# Minibinder design review: Rhizobium DsbA family protein

The target is a DsbA family protein from Rhizobium.

Target sequence: MAQLRVPITSLDHIMGDRTAIVTIVEYGDYECPHCAAAQPILAQILAHFGSQVCLVYRHFPLVEVHPHAAAAAEAAEFAGAQGLFWQMHQAIFAHQQQLNVPLLISLAANLKLSPIDLRDALASDRFEAKVQGDFIGGVRSGVNGTPTFFVNGMRHDSPYGVATLSSAIDQAILGAAARSDDRQGER

Starting binder: DESKKVERKLSKQIKLILKEIDKLDDGNGDRRKELWYFLQKKLVKFFIRNKDFDFFRYLFKELKKFRKQ

Co-folded model of the target and the binder:
Amino acid sequence: MAQLRVPITSLDHIMGDRTAIVTIVEYGDYECPHCAAAQPILAQILAHFGSQVCLVYRHFPLVEVHPHAAAAAEAAEFAGAQGLFWQMHQAIFAHQQQLNVPLLISLAANLKLSPIDLRDALASDRFEAKVQGDFIGGVRSGVNGTPTFFVNGMRHDSPYGVATLSSAIDQAILGAAARSDDRQGER
Amino acid sequence: DESKKVERKLSKQIKLILKEIDKLDDGNGDRRKELWYFLQKKLVKFFIRNKDFDFFRYLFKELKKFRKQ
């Protein structure tokens, strides 16, 4: 039942082709172990479906239990402003067990981003508004934990895994073909 | 410091959720209840992990003021 209430825009971080038949939206938290466990699952899915699927990642930091989740989200946005969102995204999850602000600074340096500029961005909450916007958009869409996946706007309520997400994607492909024949809203 | 920054982030999330609750009228009773429960769980989880009793008391006072509206 819950449907995505915040549509995808040009400001979203998209891995893959923006015109893909299926869009997966993930609301995630960089300190959540289940979100880290989802990374290889999503990599398999993207490799298998190729251009038929793209991934959008939106922030949902559970700050009440994850003290570094908001800073990590802001660091990913900092990298994103310089064209390196997905590189920082993957690096943060790869080092999740050591996540803290010094780690985020070192990851930025490894990506040839300015450590001083990241420290200043975190201190001034430069990217806080984007992260908060993602968070409340998730709340509006019924997100109450991480990771939460939407497949073409429909919340994936089954346990996520390669088989269950692949089945949801297959159904979304069939549904998208049917809906493209029924396009009636262009008047 | 870092722990005070986390408390500010939590306060902002709570305020955003309260705004969403305020937008829902009486006809959305189940949804309002879900958001209140989500909010309460966030506060309890933060207290269990951080034992910051003064901050917890502060947030509960703010929630009581809002619920009277």
């Amino acid at each position: 039942m819950a449907q995505l209430r915040v549509p995808i825009t040009s400001l979203d971080h998209i891995m893959g082709d923006r015109t893909a038949i299926v869009t997966i939206v993930e609301y995630g938290d960089y300190e959540c172990p289940h979100c880290a466990a989802a990374q290889p699952i999503l990599a398999q899915i993207l490799a298998h479906f190729g251009s038929q699927v793209c991934l959008v990642y939106r922030h949902f930091p559970l700050v009440e239990v994850h003290p570094h989740a908001a800073a990590a989200a802001e660091a990913a946005e900092f990298a994103g402003a310089q064209g390196l969102f997905w590189q920082m995204h993957q690096a943060i999850f790869a080092h999740q067990q050591q996540l803290n602000v010094p780690l985020l600074i070192s990851l930025a340096a490894n990506l040839k981003l300015s450590p001083i500029d990241l420290r200043d961005a975190l201190a001034s909450d430069r990217f806080e508004a984007k992260v908060q916007g993602d968070f409340i958009g998730g709340v509006r869409s019924g997100v109450n934990g991480t990771p939460t996946f939407f497949v073409n706007g429909m919340r994936h309520d089954s346990p996520y895994g390669v088989a269950t997400l692949s089945s949801a994607i297959d159904q979304a492909i069939l549904g998208a073909a049917a809906r493209s024949d029924d396009r009636q809203g262009e008047r | 410091d870092e722990s005070k920054k986390v408390e500010r982030k939590l306060s902002k999330q709570i305020k955003l959720i309260l705004k969403e609750i305020d937008k829902l009228d009486d006809g959305n009773g189940d949804r309002r209840k879900e958001l209140w429960y989500f909010l309460q769980k966030k506060l309890v989880k933060f207290f269990i992990r951080n034992k910051d009793f003064d901050f917890f008391r502060y947030l509960f006072k703010e929630l009581k003021k809002f619920r009277k509206q």

All structures and binding outcomes here are computational predictions, not measurements.

## 1. K5I, K9E, E20F

With K5I, K9E and E20F, predicted affinity falls sharply, and the mutant has no reliable pose. In the parent sequence, binder K5 pairs with target D125, K9 with target E74, D125 and E128, and E20 with target R140. None of these salt bridges can survive the mutations, and K9E probably adds repulsion by facing three acids with a fourth.

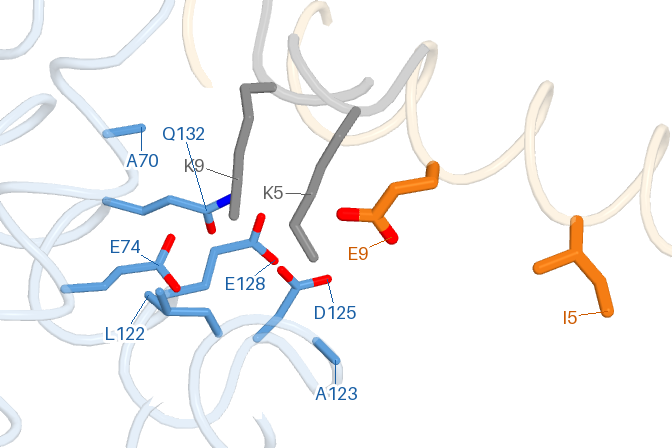
K9E and K5I overlaid on the parent pose near target E74, D125 and E128, with old side chains gray, new ones orange and target residues blue. Throughout, dashed lines are the polar contacts of just the one model drawn; the text counts only contacts that most of the models share.

## 2. L16F, L35A, K45R

The L16F, L35A, K45R mutant underperforms badly in silico and cannot be placed with confidence. Binder L16 normally rests against target Q132 and I136, L35 grazes target V139, and K45 lies on target V65. A rigid ring may fit poorly at position 16, or alanine may weaken the binder's own packing.

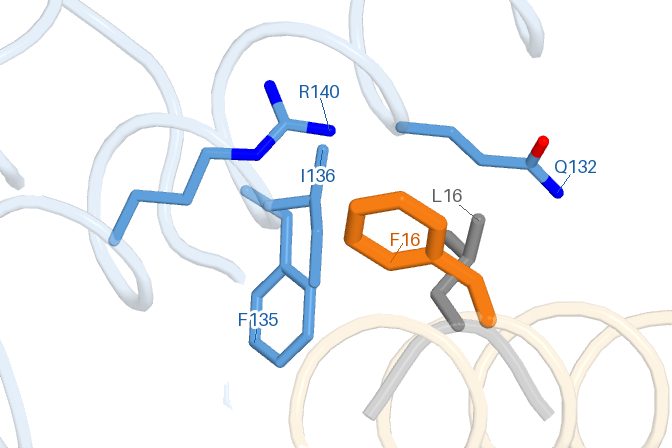
L16F overlaid on the parent pose near target Q132, F135 and I136.

## 3. L10V, Q13V, I17V

Together, L10V, Q13V and I17V are predicted to be strongly deleterious, leaving no credible pose. The original residues cover target V63 and F135, and binder Q13 also hydrogen-bonds to the backbone of target P61. Valine is shorter than all three and has no side-chain group that could make that bond.

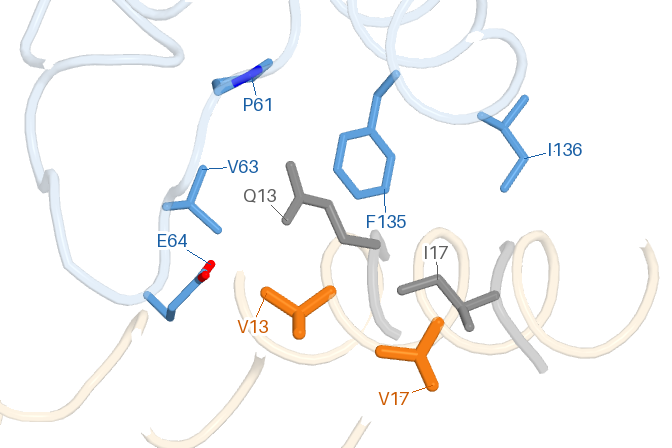
Q13V and I17V overlaid on the parent pose near target P61, V63 and F135.

## 4. I17V, E20V, K45Q

The combination of I17V, E20V and K45Q is predicted to be neutral. Binder V17 keeps target F135 and adds V139, while Q45 stays on target V65. Binder V20 loses the salt bridge to target R140 but still contacts it and I136, so that charge pair looks dispensable. Since I17V is tolerated here, suspicion for mutant 3 shifts to L10V and Q13V.

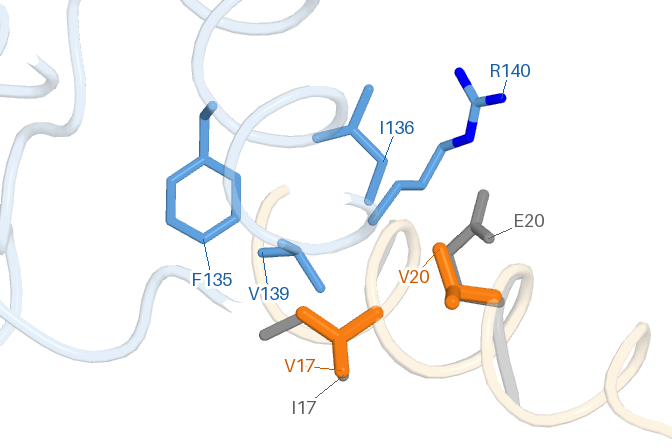
E20V and I17V beside target F135, I136, V139 and R140.

## 5. Y37N, K42M, V44T, Y58F

Predicted affinity holds about level with Y37N, K42M, V44T and Y58F. Binder positions 37, 44 and 58 make no lasting target contact before or after. M42 lies against target E64 as the lysine did, suggesting that this salt bridge is also optional. The parent sequence is still the starting binder.

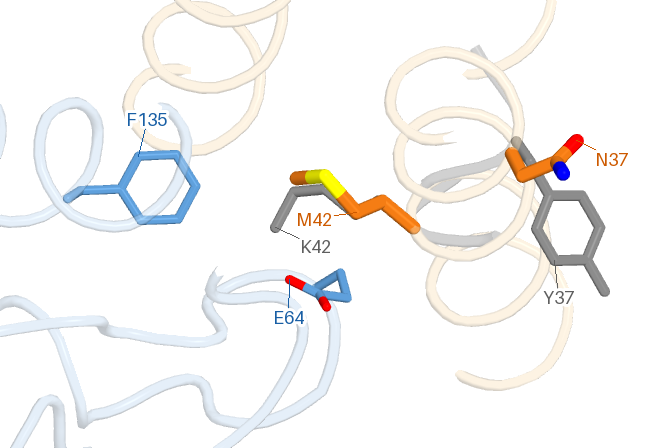
K42M and Y37N, with target E64 and F135.

## 6. E20Y, G29K, K42M, N50Y

The mutant carrying E20Y, G29K, K42M and N50Y outperforms the parent sequence in silico and replaces it. Binder N50 only brushed target E64, whereas Y50 lies against E64 and P67 and hydrogen-bonds to the backbone of V63. Binder Y20 rests on target R140, giving up the salt bridge and the I136 contact. M42 stays on target E64, and K29 makes no stable contact. The longer reach of Y50 is a plausible source of the gain, though it is never tested alone.

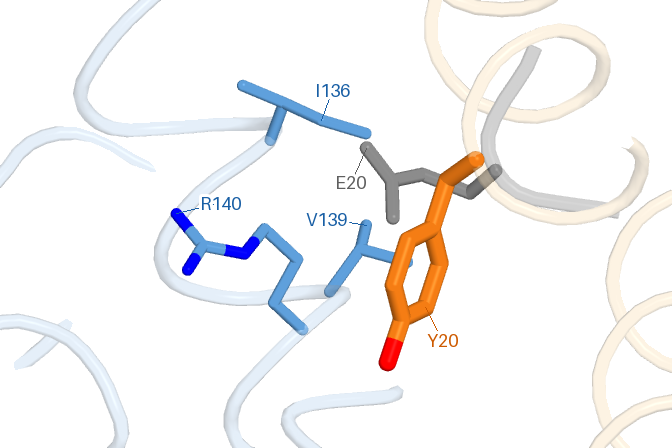
E20Y beside target I136, V139 and R140.

## 7. E2L, K5R, K61N

Adding E2L, K5R and K61N is predicted to strengthen binding, and this mutant becomes the parent sequence. Binder L2 settles onto target P67 and H68, where glutamate had almost no contact. Binder R5 keeps the lysine's bonds to target D125 and the L122 backbone and adds a salt bridge to E74, probably because its broad guanidinium group can serve several partners. N61 stays off the interface.

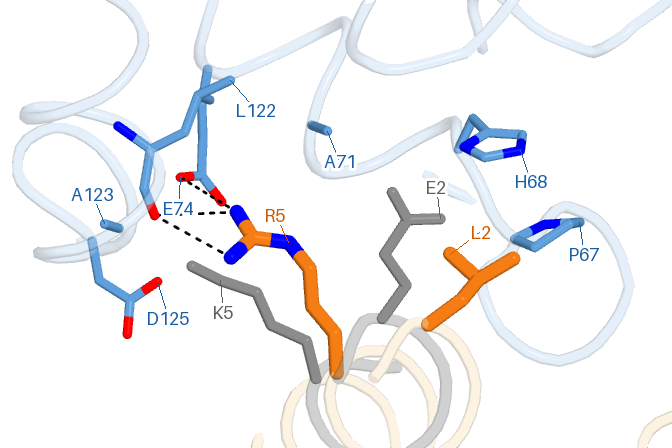
K5R and E2L near target P67, H68, E74, L122 and D125.

## 8. K9H, Q13T, R31K, R49Q

Predicted affinity drops steeply with K9H, Q13T, R31K and R49Q, and no dependable pose emerges. Histidine is shorter than lysine and mostly uncharged, an unlikely partner for three target acids. The other mutations shorten side chains that hydrogen-bond to the target backbone: binder Q13 to P61, R31 to V139 and R49 to V65.

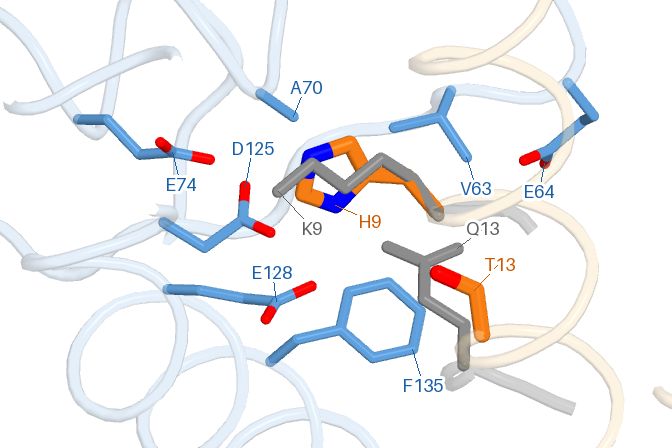
K9H and Q13T near target V63, E74, D125, E128 and F135.

## 9. R31E, F46L, R49K, F53K

The R31E, F46L, R49K, F53K mutant is predicted to bind far more weakly. Binder E31 forms salt bridges with the target's R5 and R140 but loses the backbone bond to V139. Binder K49 loses target V65 and P67, and neighboring M42 and K45 also shed contacts. L46 remains marginal and K53 stays off the interface. The new charge pairs apparently cannot offset a looser hold on the target loop around V65.

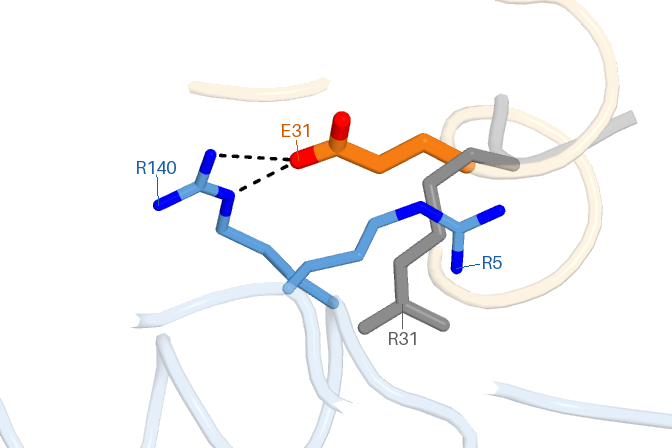
R31E beside target R5 and R140, with the parent binder overlaid on the new pose.

## 10. L16R, I17V, F46R, Y50V

Combining L16R, I17V, F46R and Y50V is predicted to be highly deleterious, and the binder adopts a different pose. Its positions 16, 17 and 50 lose all steady contact, while R46 only skims target N144. Arginine probably suits the nonpolar surface of target I136 poorly, and valine lacks the reach and hydroxyl of Y50.

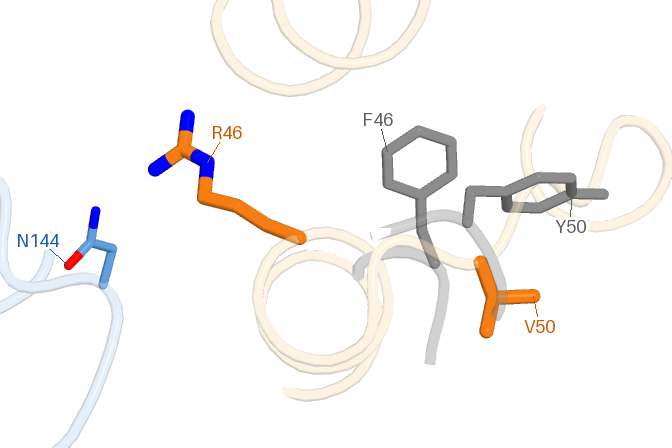
Y50V and F46R with target N144, the parent binder overlaid on the new pose.

## 11. R8Q, K9A, R31K

R8Q, K9A and R31K are predicted to weaken binding greatly, and the mutant's placement is uncertain. In the parent sequence, binder R8 bridges target D125 and E128 alongside K9. Removing both charges likely leaves that acidic patch short of partners, although R31K may also cost the bond to target V139.

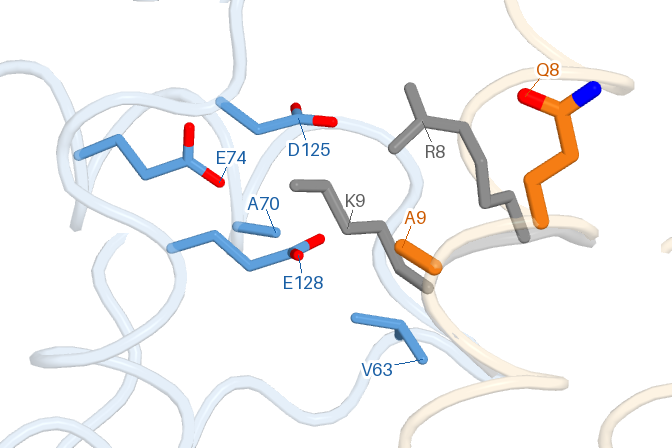
K9A and R8Q overlaid on the parent pose near target E74, D125 and E128.

## 12. L2Y, V6L, Y20W, R31Q

With L2Y, V6L, Y20W and R31Q, the mutant underperforms in silico. Binder L6 and W20 keep their target partners, P67 and R140. However, Y2 leaves target P67 and H68, Q31 loses target V139, and the unchanged Y50 loses its bond to target V63. The larger side chains appear to bring nothing that compensates.

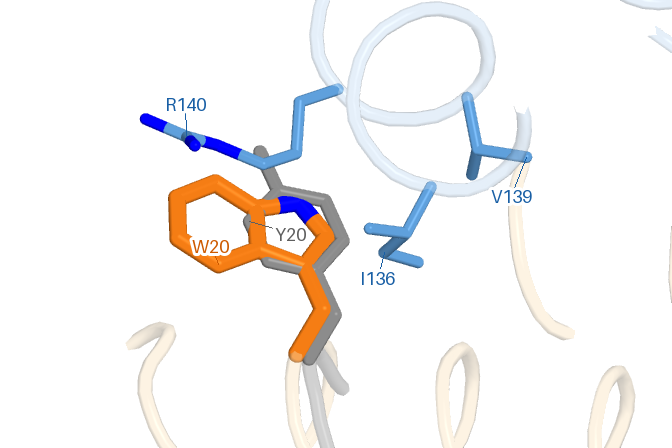
Y20W beside target I136, V139 and R140.

## 13. R5K, V6L, Q13L, R49E

A large fall in predicted affinity follows R5K, V6L, Q13L and R49E, with no trustworthy pose. Binder K5 and L6 have each appeared in well-defined complexes, so the other two mutations are likelier causes. Leucine cannot hydrogen-bond to target P61, and glutamate cannot donate a bond to target V65 and may be repelled by nearby E64.

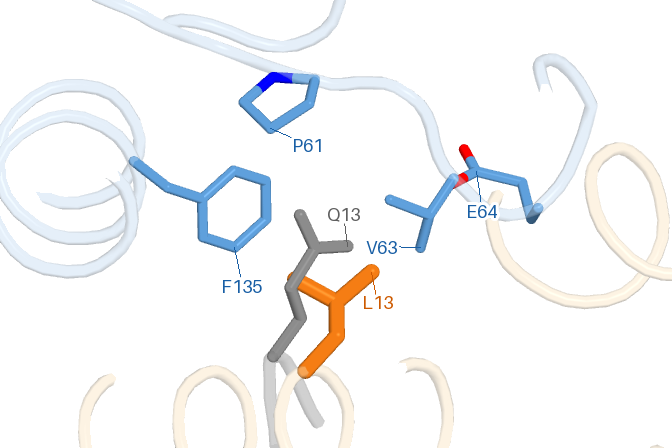
Q13L overlaid on the parent pose near target P61, V63 and F135.

## 14. L2F, V6W, K12Q, L16Y

The set L2F, V6W, K12Q and L16Y is predicted to be deleterious. Binder F2 moves from target P67 and H68 to V101 and L122. Q12 trades a salt bridge with target E128 for hydrogen bonds to E128 and Q132, and binder R5 loses target E74. W6 and Y16 keep their partners, so a ring can fit at position 16. Weaker pairing with the acidic patch may explain the decline.

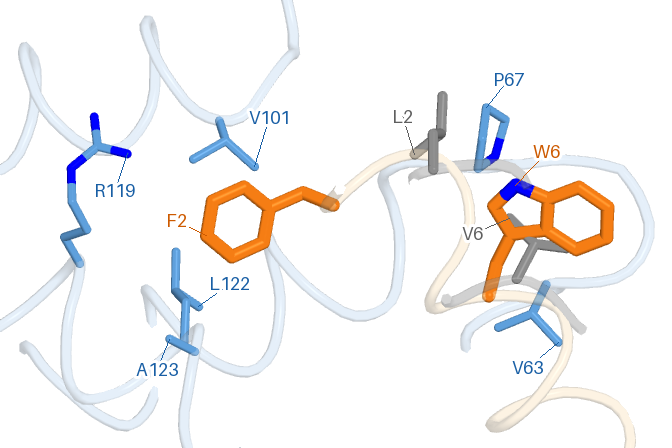
L2F and V6W near target P67, V101 and L122, with the parent binder overlaid on the new pose.

## 15. K9W, I17F, F46R, Y50S

The K9W, I17F, F46R, Y50S mutant underperforms by a wide margin in silico. Binder W9 spreads across the target surface, reaching V131 and Q132, but forms none of the lysine's salt bridges. F17 loses target F135, R46 and S50 make no stable contact, and binder R49 loses its bond to target V65. Broader packing at position 9 seems unable to make up for these losses.

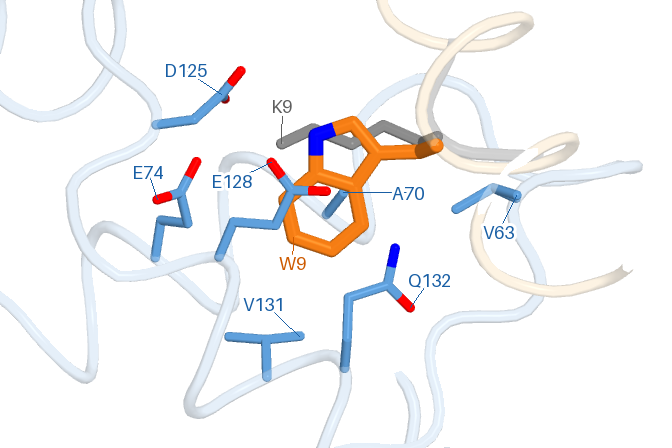
K9W among target V63, A70, E74, D125, E128, V131 and Q132.

## 16. L2S, Y20F, M42Q

Predicted affinity falls with L2S, Y20F and M42Q. Binder F20 still rests on target R140, and Q42 gains a hydrogen bond to target E64. The clearest loss is at binder position 2, where small, polar serine no longer covers target P67 and H68. Binder R49 also loses its packing against target V65.

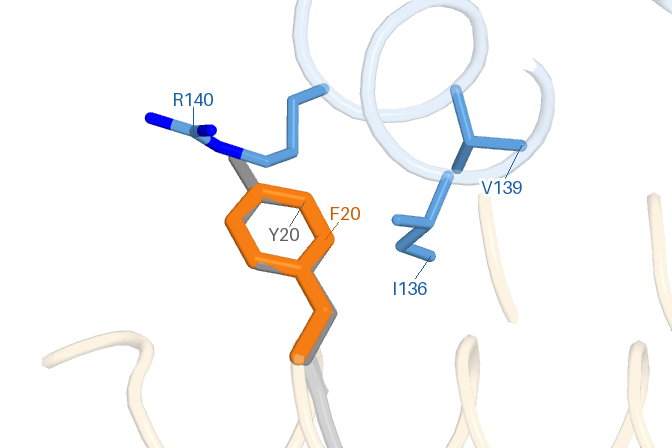
Y20F beside target I136, V139 and R140.

## 17. K9H, Q13F, F46M, R49K

K9H, Q13F, F46M and R49K are predicted to weaken binding severely, and the pose is unresolved. Binder F46 had little target contact to lose. The other mutations disturb the salt bridges of K9 and the bonds to the target backbone at P61 and V65, any of which could account for the result.

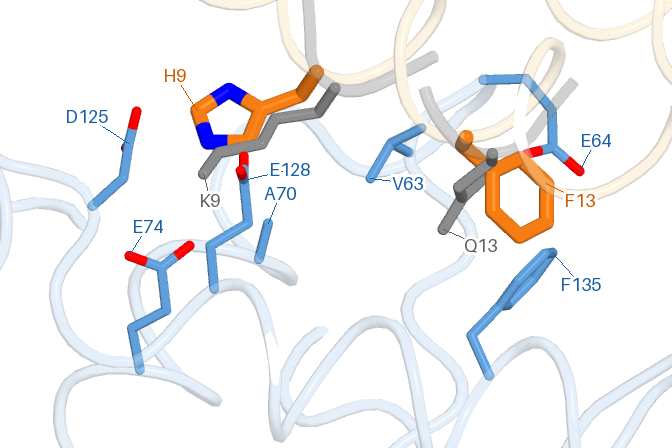
K9H and Q13F overlaid on the parent pose near target V63, E74, D125, E128 and F135.

## What the predictions favor

The best design is mutant 7, which carries E2L, K5R, E20Y, G29K, K42M, N50Y and K61N. It outperforms the starting binder in silico and has a confidently modelled interface.

Final binder: DLSKRVERKLSKQIKLILKYIDKLDDGNKDRRKELWYFLQKMLVKFFIRYKDFDFFRYLFNELKKFRKQ

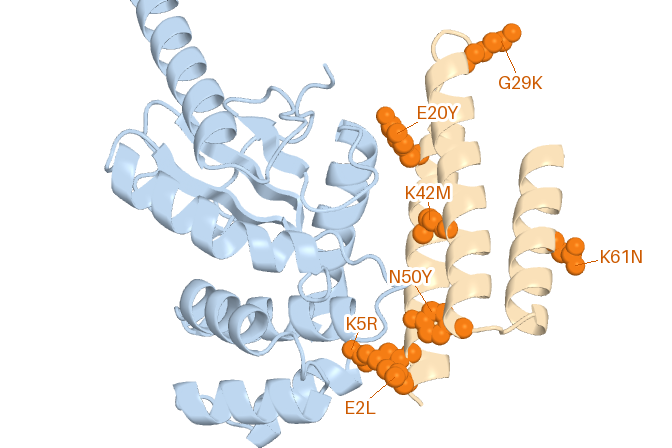
The final complex, with the target pale blue, the binder pale orange and side chains that differ from the start as orange spheres.

Every mutant combines several mutations, so preferences at single positions are inferences. The predictions favor long, positive side chains facing target E74, D125 and E128, supplied by binder R5, R8, K9 and K12. They also favor side chains that hydrogen-bond to the target backbone: Q13 to P61, R31 to V139, R49 to V65 and Y50 to V63. Every mutant that replaces K9, Q13, R31, R49 or Y50 underperforms in silico, even when the exchange is arginine to lysine.

Around these polar contacts, the predictions favor medium-sized aliphatic residues: binder L2 and V6 on target P67, L10 on V63, L16 on I136, and isoleucine or valine at position 17 on F135. Binder F38 covers target F60 and is untested. Positions 20 and 42 tolerate uncharged residues against target R140 and E64, with tyrosine and methionine in the best design.

The changes to avoid, on these predictions, are removing positive charge from the face opposite the acidic patch, replacing the residues that bond to the target backbone, and putting an aromatic or small polar residue at binder position 2.